Designing a minibinder for a DUF4412 domain-containing protein

The target is a DUF4412 domain-containing protein from Flavobacteriales.

Target sequence: MRLIFILLITVNSLTSLAGFEGVITSTIFNQGQSVEVKWFIKEDMLKLSMGYEGESGPTTAEFIVKKGEETMTVITTSAAYNGFSEINKSTISGSLNIHNLFFQKTETTSEDVVKYQAKNNQYNCAIWQKEIDIQLGAFSAFFQDDPAFVLLEQLGLSGFPEKVLLTNHNGELIYASTVINIEQRQLSSSDFSIPEGYQKREPVEMEIAK

Starting binder: VSMKQVMELMESLGETHKLIAIAIITEKPTKKQAKEMGLRYIIKVAKSSGDKKLLKKAEKLLKEVEKEPN

Here is the predicted structure of the unmutated complex.
């Protein structure tokens, strides 16, 4: 009985390291508000799901990105609108001066969590990276104001940002993220597809070239 | 009021609120409607967070957009 139990624990650990598939839920604090974000992760596909109160009531926004694709699919679900758009990564830009944050490992805080720190002229940043087989860095072009993606791309890391703190030099919190749940489970390709009956909307021009 | 001006304010919201604002403006069929709804979302965030500077900027731009032709 004990040997079988030990082998099951070992196998589960190895399968966790062999490529995470499932849903990670984070609370993201920004501008005095928290937003719950669900990260659906499968192979080369990523979906973010978050809710907000729209003019027509509760609304769900979903953001699908796939490795090697140039567009992000934006899906909106509400009482008044069920539709989607495709947004080219070239129209998504970042405003935070975070790409010159050079991260260094500062400690191992637990068996599978490593802390990184960086600072520049404007910010201090701390990231607690959980060692889990997720390759988020491939999607960094779509998340240019998230310091966790700067870390992942800069150091070529796998894993997931369990906790992120970004502060300015006045001591103000600019951004924070904390994982509140990790659910390993199988997902289907339909979780990363546009639901039937959704209307395609061509997005208005979002950025003027000149 | 240009879409660029609205997008720049959206970028000041932070990554999560920026993504939500993108979803809001992409569902609108005209630039005026997209600008109005994007700015209304920015105002909602600014009120909830107590960011008076952002609130004043967004309210000024919204008044200007409301005067634009449909």
């Amino acid at each position: 009985m004990r040997l079988i139990f030990i082998l099951l624990i070992t196998v589960n650990s190895l399968t966790s390291l062999a490529g995470f598939e499932g849903v990670i839920t984070s609370t993201i604090f920004n501008q005095g508000q928290s937003v719950e974000v669900k990260w659906f992760i499968k192979e080369d596909m990523l979906k973010l799901s978050m809710g907000y109160e729209g003019e027509s009531g509760p609304t769900t926004a979903e953001f699908i990105v796939k490795k090697g694709e140039e567009t992000m699919t934006v899906i909106t679900t509400s009482a008044a609108y069920n539709g989607f758009s495709e947004i080219n990564k070239s129209t998504i830009s970042g405003s935070l001066n975070i790409h010159n944050l050079f991260f260094q490992k500062t400690e191992t805080t637990s068996e599978d969590v490593v802390k990184y720190q960086a600072k520049n002229n404007q910010y201090n940043c701390a990231i607690w990276q959980k060692e889990i087989d997720i390759q988020l860095g491939a999607f960094s072009a779509f998340f240019q104001d998230d310091p966790a993606f700067v870390l992942l791309e800069q150091l070529g890391l796998s894993g997931f940002p369990e906790k992120v703190l970004l502060t300015n030099h006045n001591g103000e919190l600019i951004y924070a993220s904390t994982v509140i749940n990790i659910e390993q489970r199988q997902l289907s390709s339909s979780d990363f597809s546009i639901p039937e009956g959704y209307q395609k909307r061509e997005p208005v021009e979002m950025e003027i070239a000149k | 009021v240009s879409m660029k001006q609205v997008m720049e304010l959206m970028e000041s919201l932070g990554e999560t609120h920026k993504l939500i604002a993108i979803a809001i403006i992409t569902e609108k069929p005209t630039k005026k409607q997209a600008k109005e709804m994007g700015l209304r979302y920015i105002i909602k965030v600014a009120k909830s967070s107590g960011d008076k500077k952002l609130l004043k900027k967004a309210e000024k731009l919204l008044k200007e957009v409301e005067k634009e032709p449909n």

All structures and outcomes here are computed predictions, not measurements.

Round 1 applies L19D/E27A to the starting design, our initial baseline, and yields a much looser predicted binder. No reliable pose emerges. In the baseline, L19 on helix 2 sits among target M50, F63, M72 and F143, while E27 rests on target T76 and Y81. Burying aspartate among hydrophobic side chains is probably costly, and alanine would offer the second site little, but either swap could be responsible.

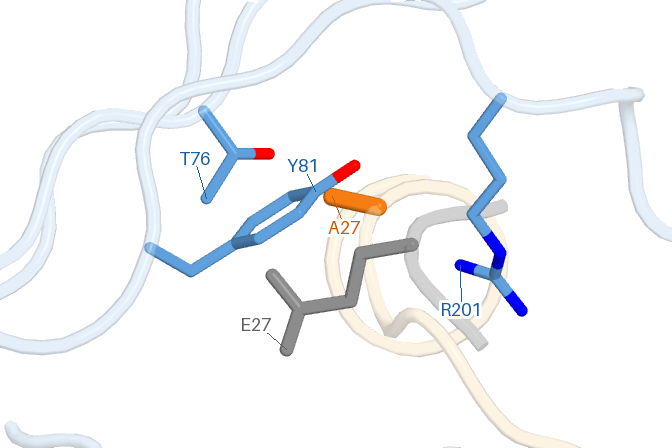
E27A beside target T76, Y81 and R201, with the old side chain gray, the new one orange and target residues blue. Dashes in these pictures mark polar contacts in a single prediction; the text follows the consensus of the predictions, so the two can differ.

In round 2, per the model, A23V/I24K/V45F probably impairs recognition severely. A23 and I24 of helix 2 lie against target F63 and Y52, and V45 of helix 3 meets target Q31. The variant has no dependable placement. Crowding at 23 or 45 and a charge replacing the nonpolar contact at 24 are all plausible causes.

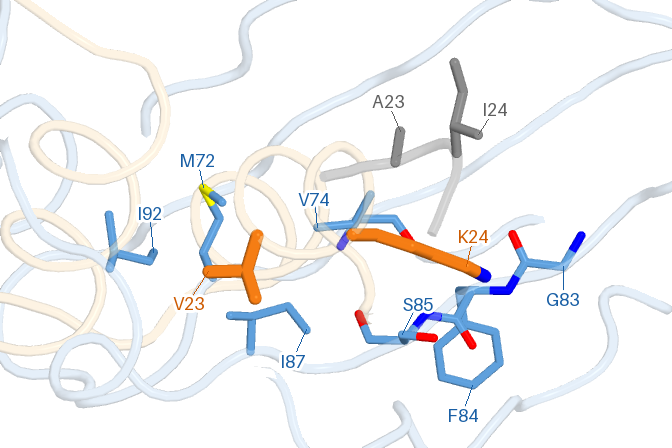
A23V and I24K laid onto the baseline pose, near target M72, V74, S85 and I87.

Under round 3's M3Y/G14T/K18L, predicted affinity falls sharply, leaving the pose uncertain. K18 normally forms a salt bridge with target D145 and a hydrogen bond to the target's S93 backbone; leucine can do neither. The round also alters M3, which lies on target M206, and stiffens the loop at G14 beside target N30, so the lysine's share is unknown.

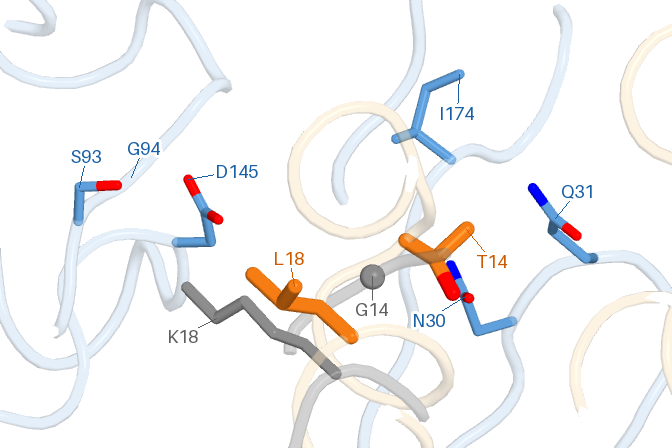
K18L and G14T laid onto the baseline pose, near target N30, Q31, S93 and D145.

With the I22A/I24A variant of round 4, binding is expected to decrease greatly. I22 only grazes target V74, whereas I24 presses on target Y52. The model cannot place the variant, which suggests that helix 2 needs this hydrophobic bulk, for the interface or for its own packing.

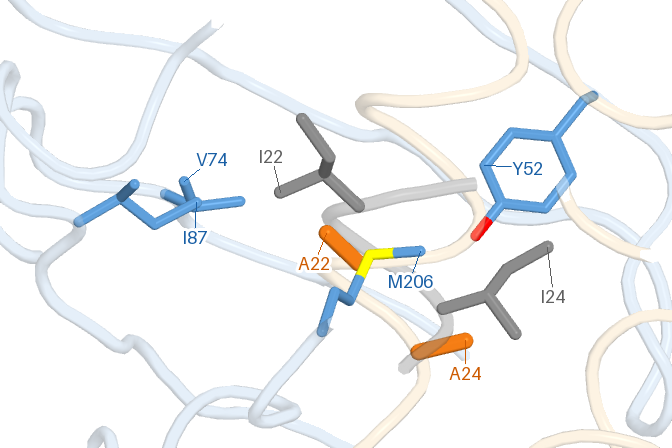
I24A and I22A with target Y52, V74, I87 and M206.

What H17F/M37N does in round 5 is greatly reduce predicted binding. H17 lies against the target's polar N30 and Q33, and M37 reaches from helix 3 to target E55. Phenylalanine cannot hydrogen bond as histidine can, and asparagine is shorter than methionine and less suited to a helix. Without a trustworthy pose, both explanations remain guesses.

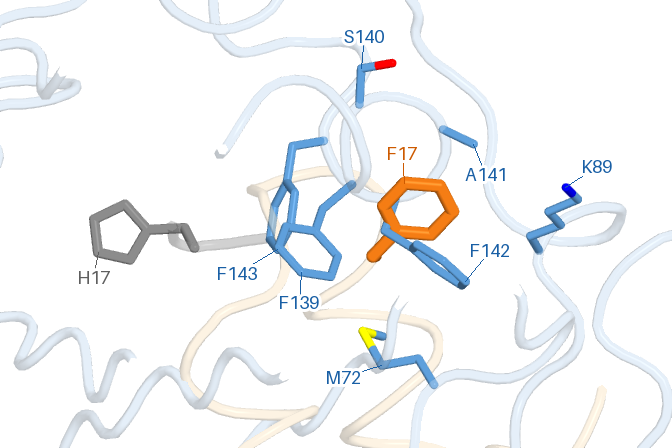
H17F laid onto the baseline pose, with target M72, F139, F142 and F143.

Round 6, I20L/T30M/A34V, yields a far looser binder in the model, with no settled pose. I20 fits against target M50 and Y52, while T30 and A34 merely skim target V204. Leucine keeps the chemistry at 20 but changes the branching. Shape may matter there, or the larger residues at 30 and 34 may disturb the binder's fold.

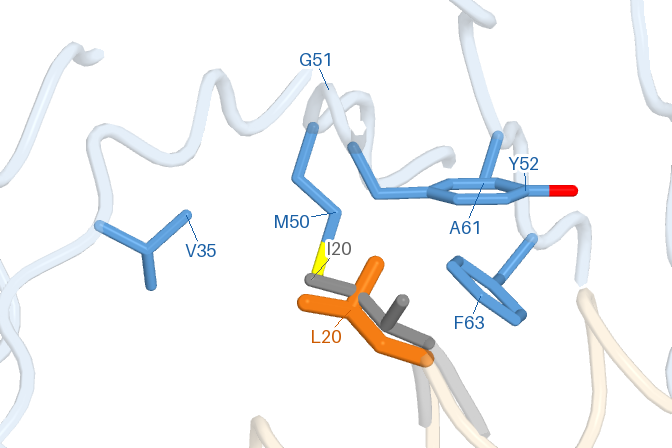
I20L among target V35, M50, Y52 and F63.

The model suggests that round 7's E11K/V45S probably impairs recognition. On helix 1, K11 keeps the backbone hydrogen bond to target S95, packs against that residue and bonds to the target's A209 backbone, but gives up glutamate's contacts with target S93. S45 loses valine's contact with target Q31 and only brushes target Q33. The new contacts apparently do not repay these losses.

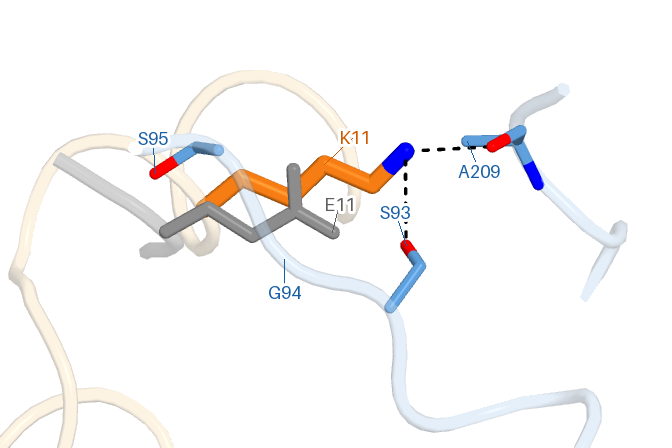
E11K with target S93, G94, S95 and A209.

Under I22E/A23H/M37F in round 8, computed affinity drops steeply and no credible complex forms. The swaps put a charge near target V74, a ring where A23 meets target F63, and a rigid aromatic where M37 meets target E55. The first two look ill suited to a close, nonpolar surface, though neither is tested alone.

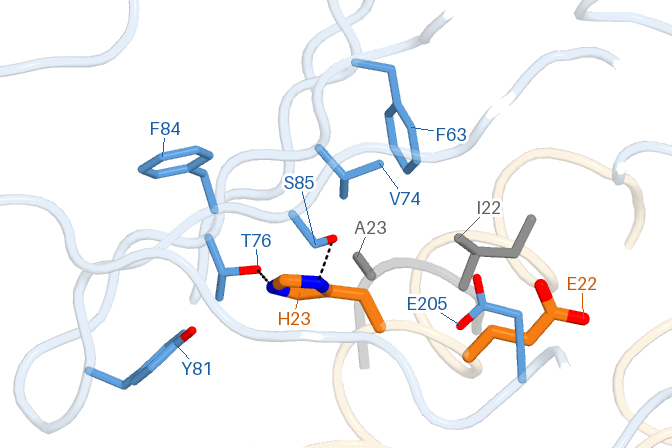
A23H and I22E near target F63, V74, T76 and Y81.

For round 9's L19Y/A23K/E27D, binding is expected to fall far below the baseline, again without a usable pose. Tyrosine and lysine would bring bulk and polar groups to the patch around target F63, and aspartate would shorten the reach toward target T76 and Y81. Any of these could unseat helix 2.

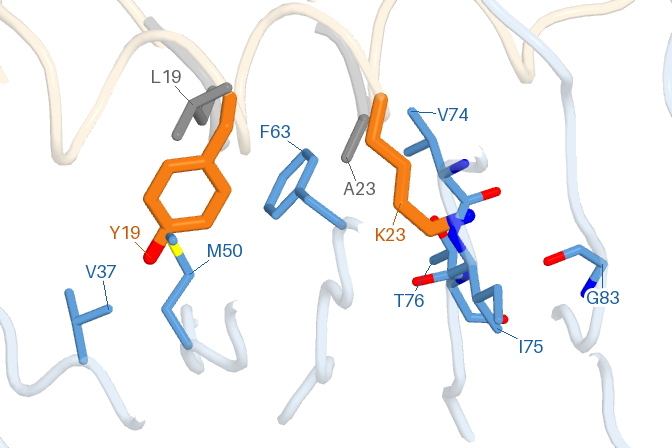
L19Y and A23K laid onto the baseline pose, near target M50, F63, V74 and T76.

Round 10 tries L13F/Y41F, which greatly reduces modelled binding and leaves the placement unresolved. Loop residue L13 only lightly touches target N30 and Q31, and Y41 on helix 3 has no consistent target contact. The contacts do not explain the loss; the binder's own packing may be involved.

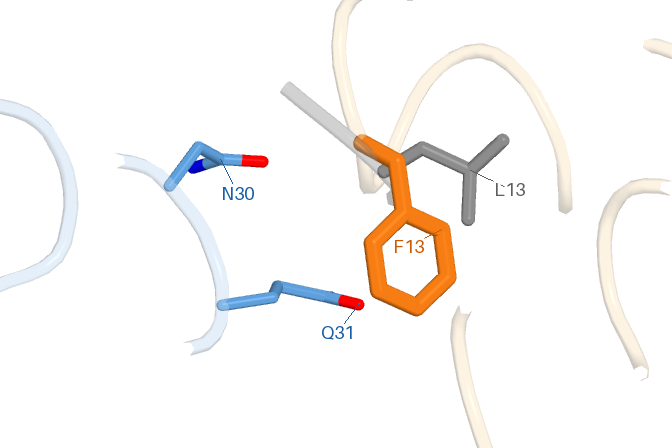
L13F laid onto the baseline pose, beside target N30 and Q31.

R40Y/D51F/L54E, applied in round 11, yields a much weaker predicted binder with no convincing pose. None of these binder positions steadily touches the target, so interface contacts offer no explanation. Exchanging charged and hydrophobic residues across helix 3, helix 4 and their connecting loop might destabilize the fold.

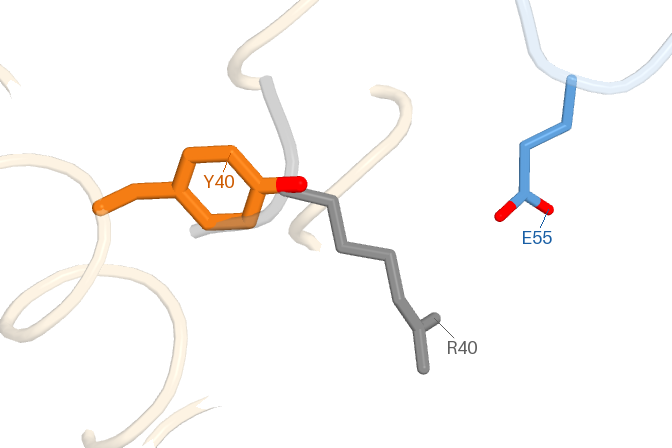
R40Y laid onto the baseline pose, with target E55.

In round 12, the model indicates that M3Q/L13F/H17Q probably impairs recognition badly. Glutamines replace M3, against target M206, and H17, against target N30 and Q33, and the pose is lost. L13F has now appeared in two large losses, making it a suspect, although it has company both times.

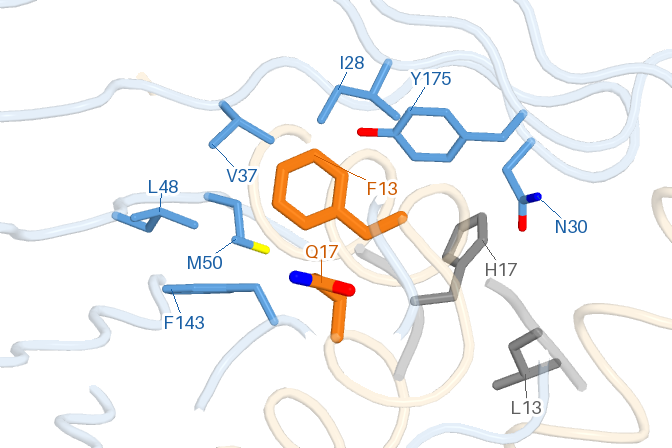
H17Q and L13F laid onto the baseline pose, with target I28, N30, M50 and F143.

Under round 13's K28Q/L54K, predicted affinity goes up, and this variant becomes the baseline. In its loop, Q28 skims target R201 and V204 just as lysine did. K54 on helix 4 gains a faint contact with target Q31, while binder K31 stops packing against target V204. Removing a positive charge near target R201 may help, but these small contact changes do not really explain the gain.

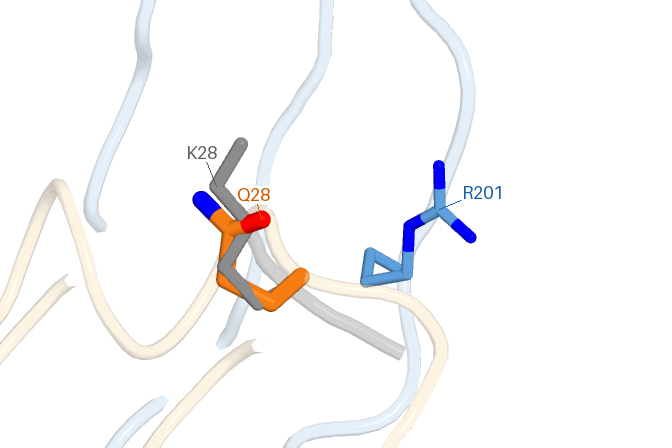
K28Q beside target R201.

With S12Y/A23H in round 14, binding is expected to decrease sharply from the new baseline, and the model finds no secure pose. Loop residue S12 lightly touches target Q31 and S95, and A23 faces target F63. Every larger residue tried at 23 has accompanied a large loss, which suggests little room there, though tyrosine at 12 could also interfere.

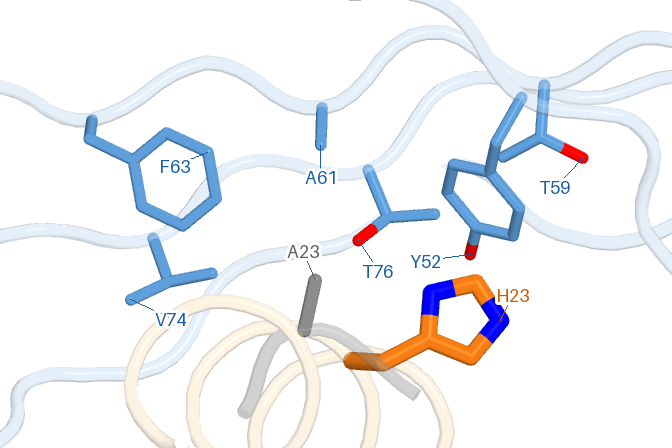
A23H laid onto the baseline pose, among target Y52, A61, F63 and V74.

What round 15's L19A/I22A does is cut predicted binding heavily. A19 touches target M50 and F63 but no longer reaches target M72, and A22 loses isoleucine's light contacts with target V74, I87 and I92. Binder T26 also stops packing against target S85, though binder K31 regains target V204. The alanines probably leave the hydrophobic surface underfilled.

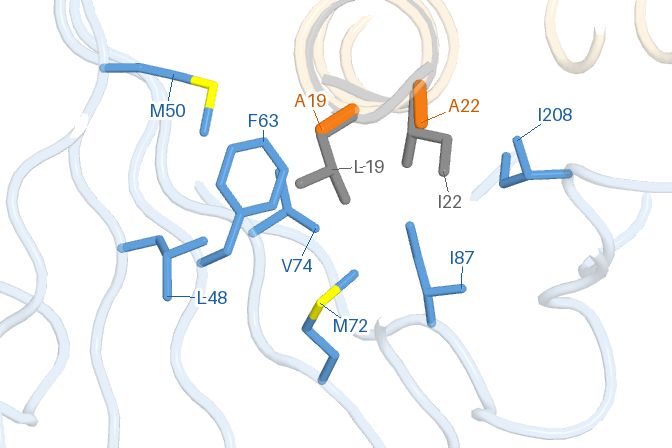
L19A and I22A with target M50, F63, M72, V74 and I87.

Round 16, K4Q/T26R/S49N, yields a far looser binder by prediction. R26 keeps contact with target I87 but trades threonine's packing and backbone hydrogen bond at target S85 for a bond to the target's E86 backbone. N49 adds a bond to the target's Q31 backbone, Q4 stays peripheral, and binder M7 leaves target M206. The lost contacts may outweigh the new hydrogen bonds.

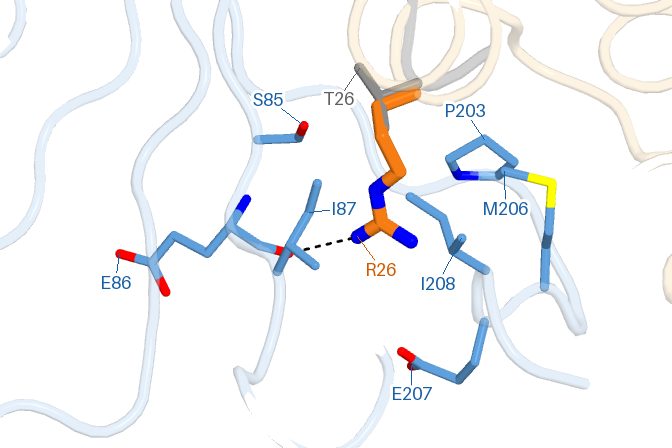
T26R near target S85, E86, I87 and M206.

Per the model, K4I/E15L/I22L in round 17 probably leaves recognition intact, and the baseline stands. On helix 2, L15 keeps contact with target F143 and D146, shedding both glutamate's unfavorable closeness to target D145 and its bond to that residue's backbone. I4 settles on target E207, L22 on target I87, and binder R40 gains a salt bridge with target E55. These changes may offset one another or simply matter little.

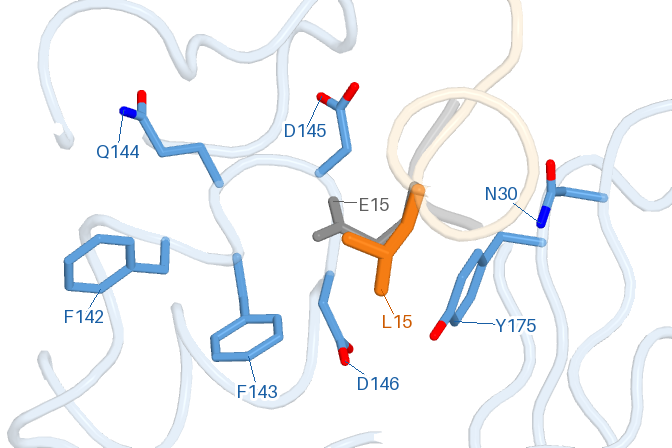
E15L with target F143, D145, D146 and Y175.

Under S12D/E15L/E27Q in round 18, predicted affinity rises, and the swaps are carried forward. Q27 keeps the backbone hydrogen bond to target R201, adds hydrogen bonds to target Y81 and S85, and packs on target T76 as well as Y81. L15 again removes the like-charge pairing with target D145. D12 and neighboring L13 gain backbone hydrogen bonds with target Q31, while binder E11 loses its bond to target S93. Since E15L also appeared in a neutral round, the better-bonded Q27 or the loop change may be what helps, but no swap is isolated.

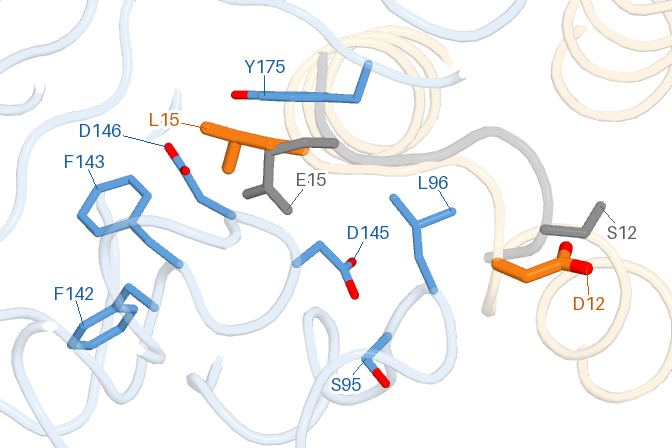
E15L and S12D near target S95, L96, F143, D145 and D146.

The best design overall is the round 18 variant, carrying S12D/E15L/K28Q/E27Q/L54K. It is predicted to bind far better than the starting design, with a confidently modelled interface.

Final binder: VSMKQVMELMEDLGLTHKLIAIAIITQQPTKKQAKEMGLRYIIKVAKSSGDKKKLKKAEKLLKEVEKEPN

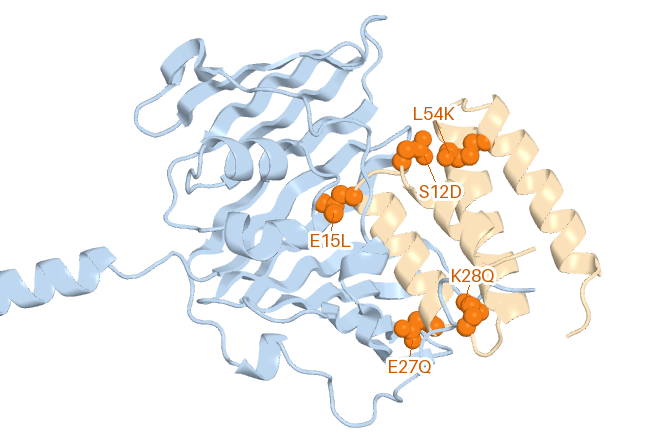
The final complex, with the target pale blue, the binder pale orange and side chains that differ from the start as orange spheres.

For this target, the predictions favor a hydrophobic helix 2 laid against the target's strands. Keep binder L19 against target F63 and M72, I20 and I24 against the target's M50 and Y52 region, a small alanine at 23 facing target F63, and isoleucine or leucine at 22 near target I87 and I92. Around this core they favor fitted polar residues: binder H17 at target N30 and Q33, K18 paired with target D145, T26 at target S85, and Q27 bonding to target Y81 and S85. The best design also has uncharged binder residues at 15 and 28, near target D145 and R201, the binder's D12 and L13 backbone bonded to target Q31, and binder M3 and M7 on target M206.

The predictions argue against charging or shrinking the core residues, enlarging position 23, and assuming that positions with little target contact are free to change. Every round combines swaps, so these preferences for individual positions remain inferences.